Minibinder variants against Peptidase S24-like

The target is Peptidase S24-like, from Eubacteriales.

Target sequence: MDKAKIREIQEKGHYYSVPKGISMKPMLQSRENVVDIVPFDGLLKKYDVALYYRETTNQYVLHRILEVKQDCYYFYGDNCWQREIVPHEAVVGVASQFFHKGAWIPVTDKKYLCYVHLWCDFLPLRRLLFRIRDKIKRIIYKHRMRNTD

Starting binder sequence: GSDDDEEERKRKFAGYDDGVKLYGGMSLEEVLAAAKKDRAALSENQKVMLKVDDFFFSFFQIYFFKNF

The two are predicted to dock like this:
Amino acid sequence: MDKAKIREIQEKGHYYSVPKGISMKPMLQSRENVVDIVPFDGLLKKYDVALYYRETTNQYVLHRILEVKQDCYYFYGDNCWQREIVPHEAVVGVASQFFHKGAWIPVTDKKYLCYVHLWCDFLPLRRLLFRIRDKIKRIIYKHRMRNTD
Amino acid sequence: GSDDDEEERKRKFAGYDDGVKLYGGMSLEEVLAAAKKDRAALSENQKVMLKVDDFFFSFFQIYFFKNF
Repeated sequence: MDKAKIREIQEKGHYYSVPKGISMKPMLQSRENVVDIVPFDGLLKKYDVALYYRETTNQYVLHRILEVKQDCYYFYGDNCWQREIVPHEAVVGVASQFFHKGAWIPVTDKKYLCYVHLWCDFLPLRRLLFRIRDKIKRIIYKHRMRNTD
Repeated sequence: GSDDDEEERKRKFAGYDDGVKLYGGMSLEEVLAAAKKDRAALSENQKVMLKVDDFFFSFFQIYFFKNF
């Protein structure tokens, strides 16, 4: 639990976050998109993108809530198919908007919400796309790793 | 090899850096500049792997965010 980070976000009114990896693709691009993280009151909702502290890796993570449980949230990265169970108290802030190609897109944007439902509600299609992408990446990775010993 | 797709996905998930960099008290311009500098420090292998994802998802990103 990071009560100091929660307090800091409340005091500043917001924090910017920038993903380091690919776990929120296609919504967020690594080291490009900026997400505006704000304080929240009470329980977050399905489809909210939220910032939480992961103790096992000692890092802050920005993923999507796909289930709200009595004592925890089930989080998934948009580029992930495996669930992470996160206690409510580990969450320090929620995304309000993200900066994409020169413009802020609020999480209330209708095109964004259409993406959220299409991307998050059709897991077999998402898994198929991941399998295609992962085969391509494996071929590229093996070719490049052959050259590095 | 002949790795299963499920095992490959699991290894990729375990190897992903799914953390974020946090910036308090900085303007958007400053954060964008910091992110650009961070991108420039990536190794060539990291850049290639990110470009594969960018190319693979480029159609879907445009479709969902520009044409929806």

The structures and the effect of every substitution are computed predictions, not measurements.

The first variant makes L32->F in the starting design, which is the initial baseline. L32, in the binder's second helix, rests against target V34 and F99. If this substitution is introduced, binding is predicted to weaken. Phenylalanine reaches the same residues, but contacts elsewhere slip, including binder V20 with target S17. The larger ring may fit this hydrophobic patch less well, and leucine stays.

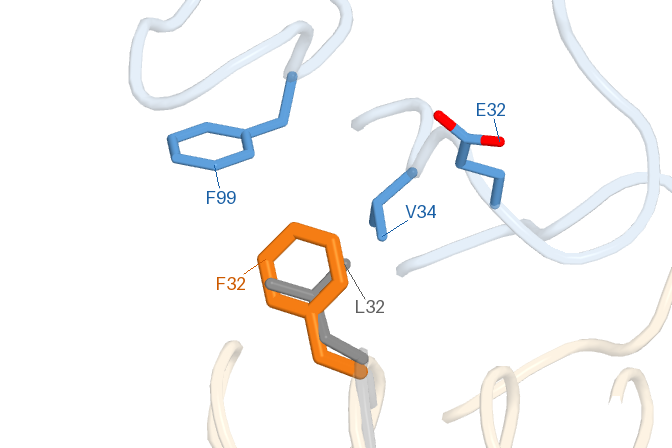
Binder L32->F near target V34 and F99, with the old side chain gray, the new one orange and target residues blue. Each close-up shows one of several predicted models, with close polar atoms joined by dashes; the discussion ignores those that don't recur across predictions.

K10->S shortens a lysine in the binder's first helix that has no consistent target contact. For this variant, predicted binding strength stays about level, and the baseline stands. Serine only grazes target R138, so neither side chain seems to contribute much.

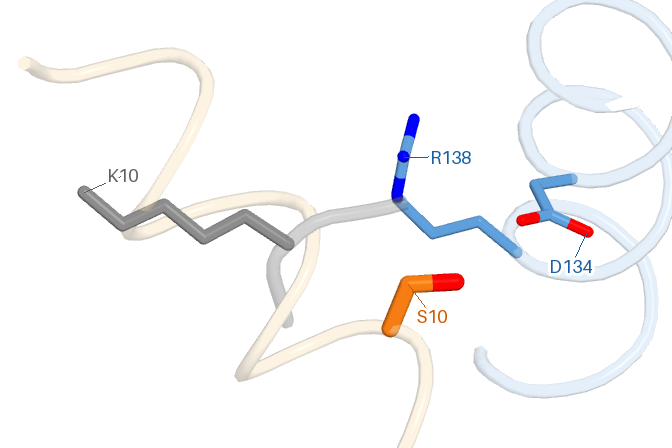
Binder K10->S near target D134 and R138, with the old binder overlaid on the new pose.

F60->L replaces a phenylalanine in the binder's third helix that has no settled partner on the target. Swapped into the baseline, it boosts predicted binding and is carried forward. Leucine nestles against target P26 and W119, although binder Q61 loses its hydrogen bond to target Q29. The smaller, more flexible side chain probably fits a nonpolar spot that the ring could not use.

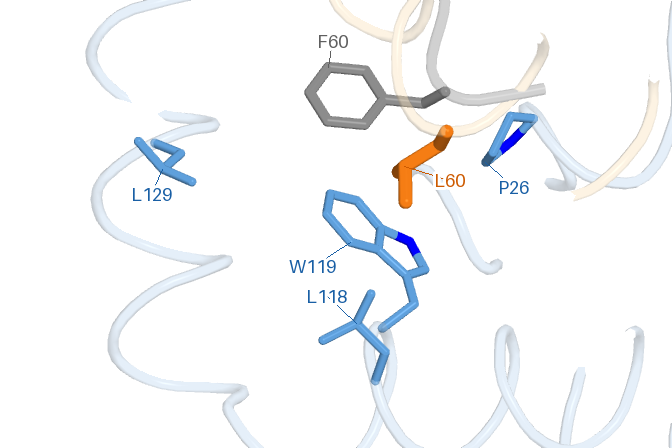
Binder F60->L with target P26, L118, W119 and L129.

R9->K alters a first-helix arginine that only brushes target R138. If it is introduced, binding is expected to stay about the same, so the baseline keeps arginine. Lysine preserves the charge and finds no lasting contact, suggesting that the original touch matters little.

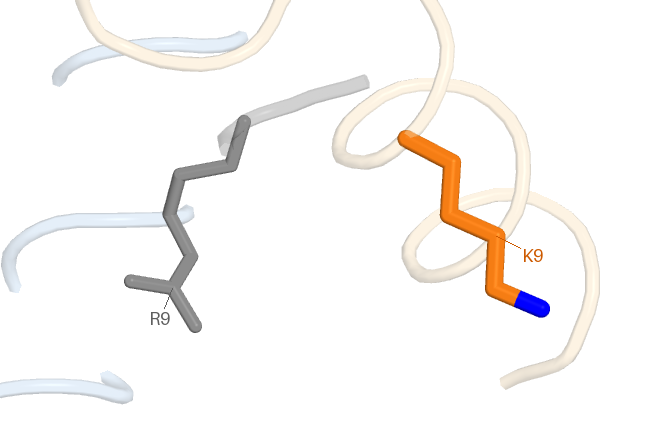
Binder R9->K, with the old binder overlaid on the new pose and no target residue near enough to draw.

F57->R changes a third-helix ring that lies among target K25, P26, N79, W119 and F130. For this variant, predicted binding strength shrinks, and F57 is retained. Of those partners arginine keeps only K25, placing positive charge beside positive charge. Lost hydrophobic packing and repulsion probably both contribute.

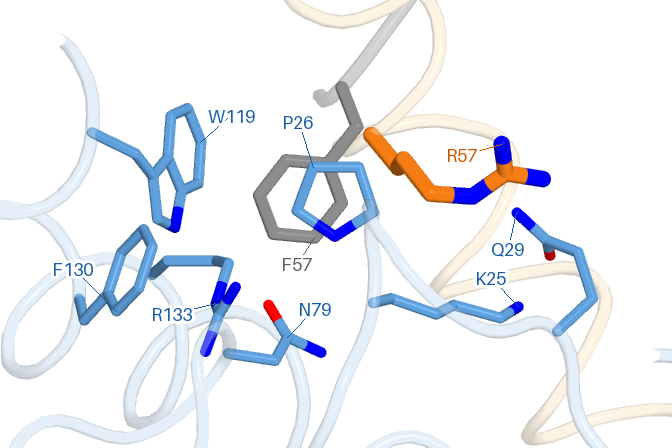
Binder F57->R with target K25, P26, N79, W119 and F130.

N67->W enlarges a residue in the binder's C-terminal loop that lightly touches target K111. Swapped into the baseline, it leaves modelled binding essentially unaltered and is not adopted. Tryptophan finds no stable partner, so its extra surface apparently goes unused.

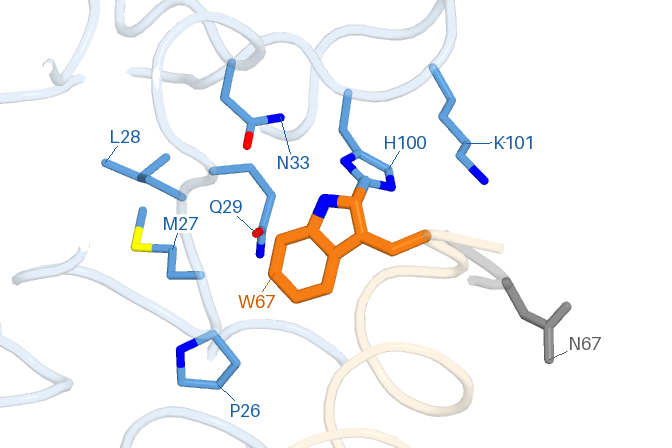
Binder N67->W near target M27, H100 and K101, with the old binder overlaid on the new pose.

D53->L replaces a third-helix aspartate that forms salt bridges with target R133 and K137 and a hydrogen bond with target N79. If leucine is introduced here, binding is predicted to weaken. It lies against target I22 and K137, with a backbone hydrogen bond to the latter, but cannot make the salt bridges. This basic patch appears to prefer an acidic partner, and D53 stays.

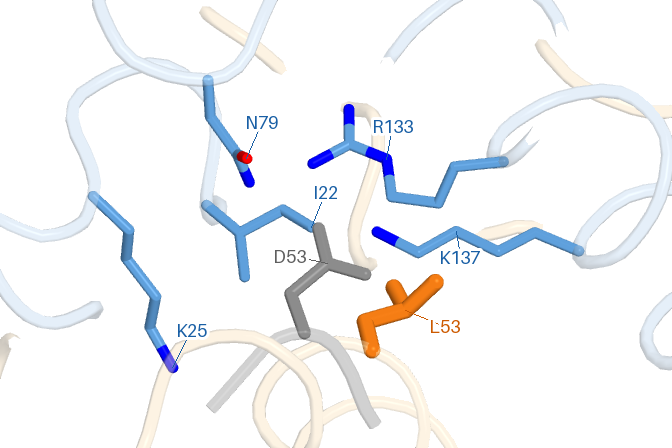
Binder D53->L with target I22, N79, R133 and K137.

G19->Q and N67->T together change two binder loops. G19 shares a backbone hydrogen bond with target K20, while N67 skims target K111. For this variant, predicted binding strength persists, and neither substitution is kept. Q19 bonds through its backbone to target K20 and G21, and T67 has no regular partner. Binder D17 loses its salt bridge to target K20 and shifts its backbone bond from target G21 to I22, so gains and losses may cancel.

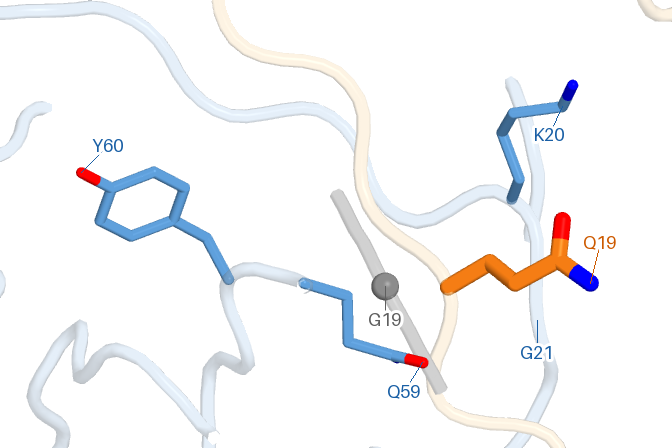
Binder G19->Q with target K20, G21, Q59 and Y60.

V48->Q and F56->Y add polarity to the binder's third helix, where V48 meets target R144 and F56 lies along target R133 and I136. Swapped into the baseline, the pair makes little difference to predicted binding and is set aside. Q48 loses hold of the target, while Y56 hydrogen-bonds to target R133. That bond may offset the lost packing, though the two effects are not separated.

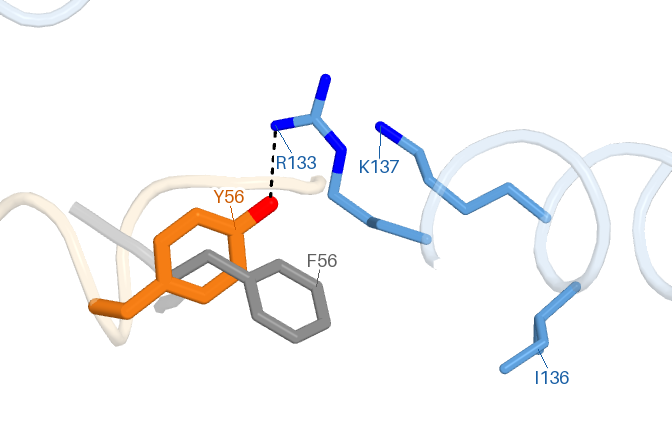
Binder F56->Y with target R133, I136 and K137.

F56->L, made alone, removes the same binder ring from target R133 and I136. If it is introduced, binding is expected to remain much the same, and the baseline is unchanged. Leucine still leans on target R133, suggesting that this position does not need an aromatic ring.

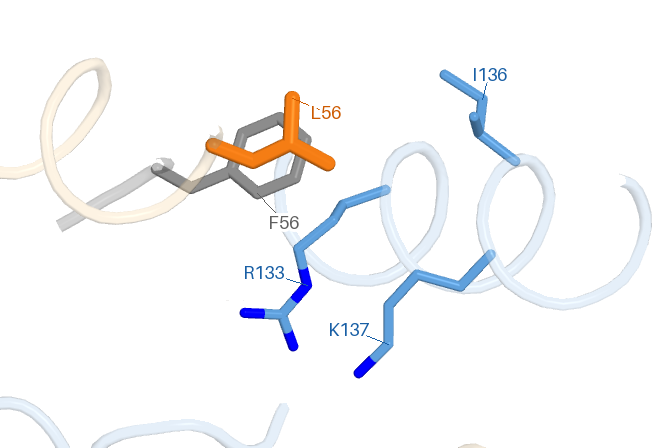
Binder F56->L with target R133, I136 and K137.

L50->I reshapes a third-helix leucine that touches target S30 and has a backbone hydrogen bond to target K25. For this variant, computed binding strength holds steady, and leucine stays. Isoleucine only brushes target I22 and K25, while neighboring binder M49 gains contact with target K137. Small adjustments nearby may absorb the change.

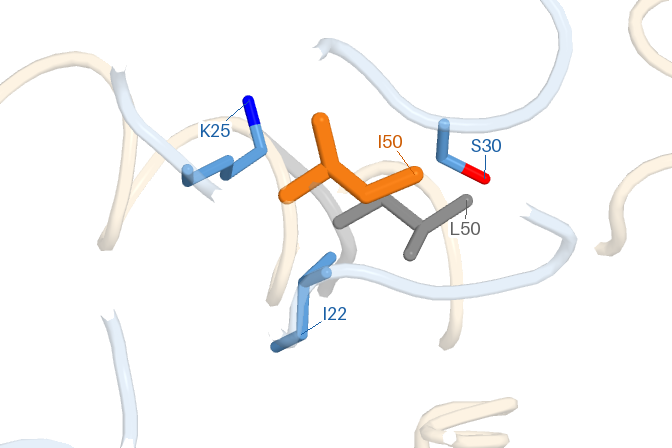
Binder L50->I with target I22, K25 and S30.

G19->N and K21->D alter the binder's strand and the loop leading into it. G19 pairs its backbone with target K20, while K21 pairs with target V18 and rests against K20. Swapped into the baseline, these substitutions impair predicted binding and are dropped. The backbone bonds survive, N19 hydrogen-bonds to target Q59, and D21 forms a salt bridge with target K20, but binder D17 loses its bonds to those same partners. The new residues may simply displace D17. That is an incomplete explanation, since its salt bridge also disappears in the G19->Q variant without a clear cost.

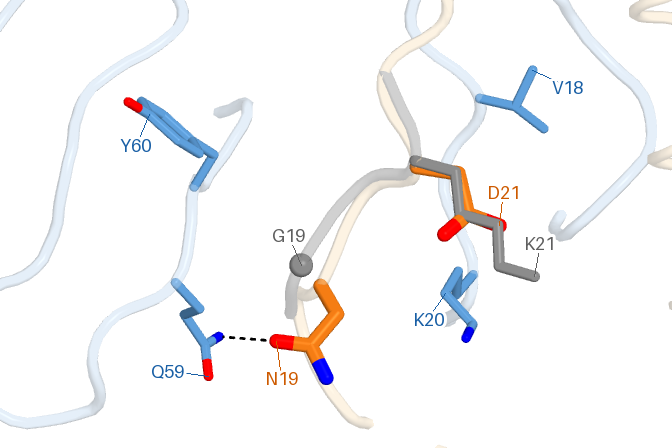
Binder G19->N and K21->D with target V18, K20, Q59 and Y60.

Y23->I and G25->P change the binder's strand and the loop after it. Y23 pairs its backbone with target Y16 and covers target V18, while G25 grazes target K12. If both are introduced, binding is predicted to weaken sharply, so neither is kept. I23 retains the backbone bond but loses the packing on V18, and P25 still only grazes K12. Loss of the ring, proline's restriction of the loop, or both could be responsible.

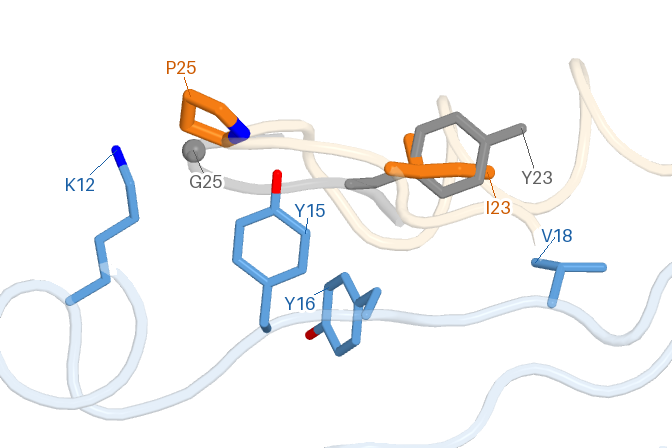
Binder Y23->I and G25->P with target K12, Y15, Y16 and V18.

L28->Q and F64->D make two hydrophobic binder residues polar. L28, in the second helix, sits against target V34, F99 and W104, and F64, in the third, against target C114, Y115 and L118. For this variant, predicted binding strength falls, and the baseline stands. Q28 keeps F99 and W104 and hydrogen-bonds to the latter, but loses V34, while D64 has no steady partner. The new bond probably cannot repay the lost nonpolar packing, though neither substitution can be blamed alone.

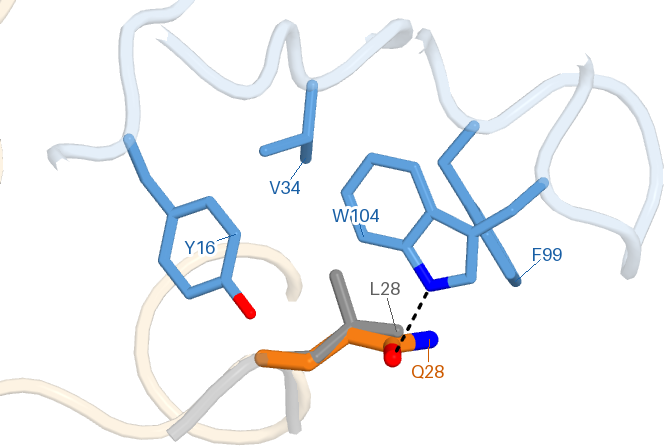
Binder L28->Q with target Y16, V34, F99 and W104.

L50->F puts a ring in place of the binder leucine that touches target S30 and has a backbone bond to target K25. Swapped into the baseline, it does not appreciably alter predicted binding and is left out. Phenylalanine contacts target I22 and S30, without the backbone bond. Together with the isoleucine result, this suggests a position tolerant of different hydrophobic shapes.

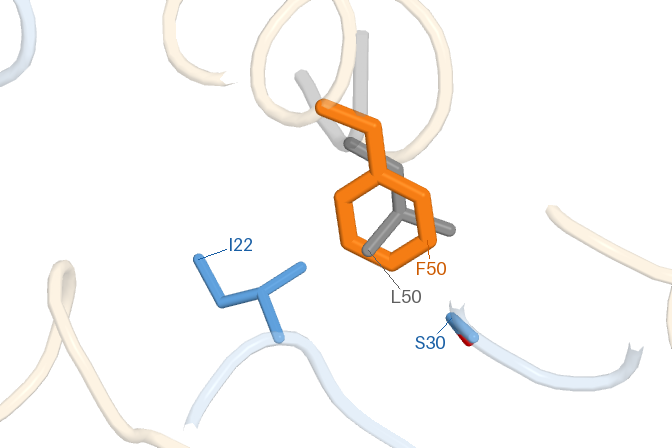
Binder L50->F with target I22 and S30.

K12->R changes a lysine in the binder's first helix that rests on target M145. If it is introduced, binding is predicted to improve, and this variant becomes the baseline. Arginine itself only skims target Y141. Elsewhere, binder F56 trades target I136 for W119 and F130, and binder N45 loses its hydrogen bond to target R144. The third helix may settle differently, but the contacts do not clearly explain the gain.

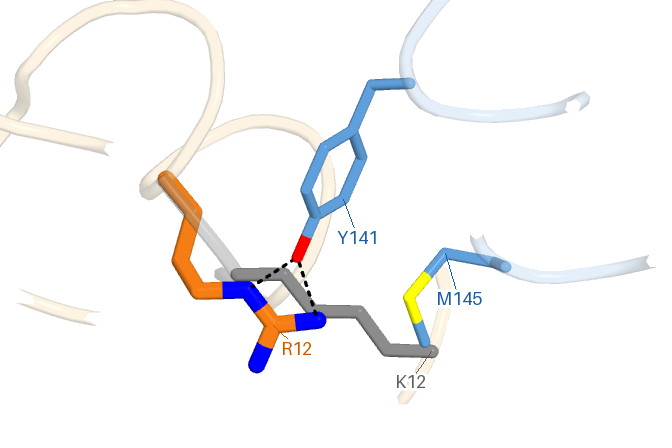
Binder K12->R with target Y141 and M145.

K10->Y and F13->D also lie in the binder's first helix, where K10 has no regular partner and F13 makes only glancing contact with target Y141. For this variant, predicted binding strength grows, and both substitutions join the baseline. Y10 lies against target R138 and Y141, and D13 touches and hydrogen-bonds to Y141. Binder E7 gains a salt bridge to target R138, and binder R9 reaches target M145. The pair appears to seat the first helix against this helical stretch of the target, though each one's share is unknown.

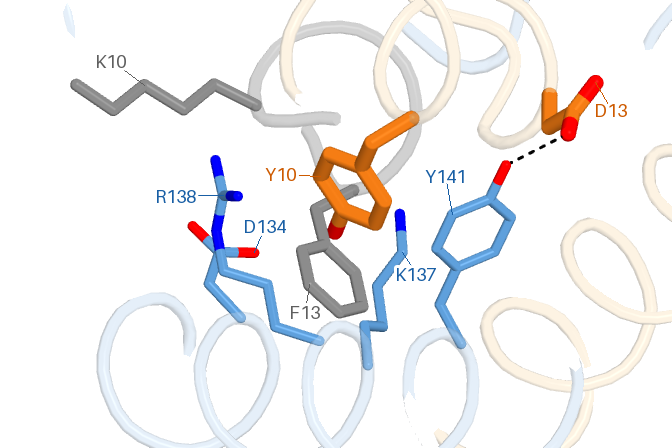
Binder K10->Y and F13->D near target R138 and Y141, with the old binder overlaid on the new pose.

Y10->D replaces the new binder tyrosine, which contacts target R138 and Y141, and leaves D13 in place. Swapped into the baseline, it severely impairs predicted binding, so tyrosine stays. Aspartate still touches Y141 but loses R138 despite their opposite charges, and binder R9 parts from target M145. The ring's broad surface probably matters here. Because lysine and serine performed alike earlier, aspartate may also carry its own penalty, perhaps by crowding negative charge between binder E7 and D13.

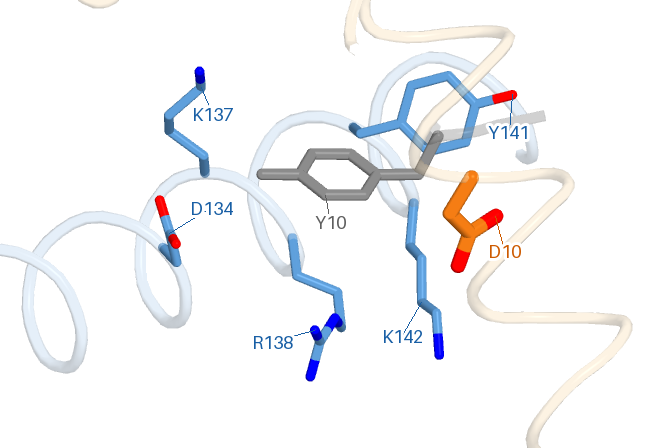
Binder Y10->D with target D134, K137, R138, Y141 and K142.

The best design carries K10->Y, K12->R, F13->D and F60->L. It is predicted to bind far better than the starting design, and its interface is modelled with confidence.

Final binder sequence: GSDDDEEERYRRDAGYDDGVKLYGGMSLEEVLAAAKKDRAALSENQKVMLKVDDFFFSFLQIYFFKNF

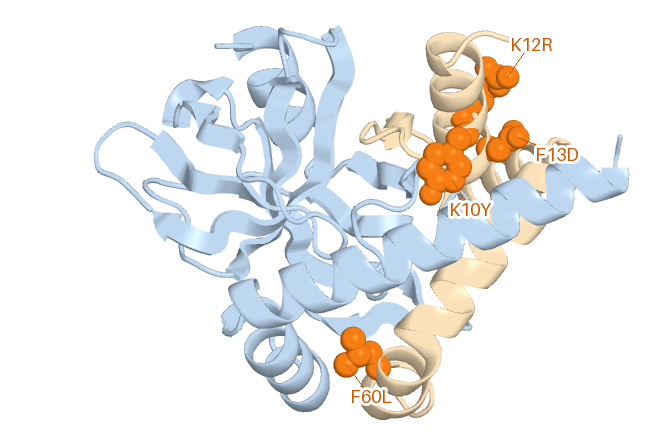
The final complex, with the target pale blue, the binder pale orange and side chains that differ from the start as orange spheres.

The predictions favor a binder that pairs its backbone with the target's strand at Y16 and V18 and covers the nearby hydrophobic surface. Binder V20, L22 and Y23 supply the strand's packing, and L28 and L32 cover target V34 and F99. In the third helix, the favored residues are phenylalanine at 57 and leucine at 60 against target P26 and W119, probably with a hydrophobic residue at 64 against target Y115 and L118.

At the target's basic sites, the predictions favor an acid at binder 53 facing target R133 and K137. Binder D17, D18 and D54 also form salt bridges, although they are not varied here. Target R138 and Y141 are best served by binder tyrosine at 10 together with aspartate at 13, and arginine is preferred to lysine at 12.

Binder positions 50, 56 and 67 tolerate the substitutions tried, as does lysine at 9. The predictions disfavor aspartate at 10, phenylalanine at 32, leucine at 53 and arginine at 57. They also disfavor G19->N with K21->D, L28->Q with F64->D and especially Y23->I with G25->P, each judged only as a pair.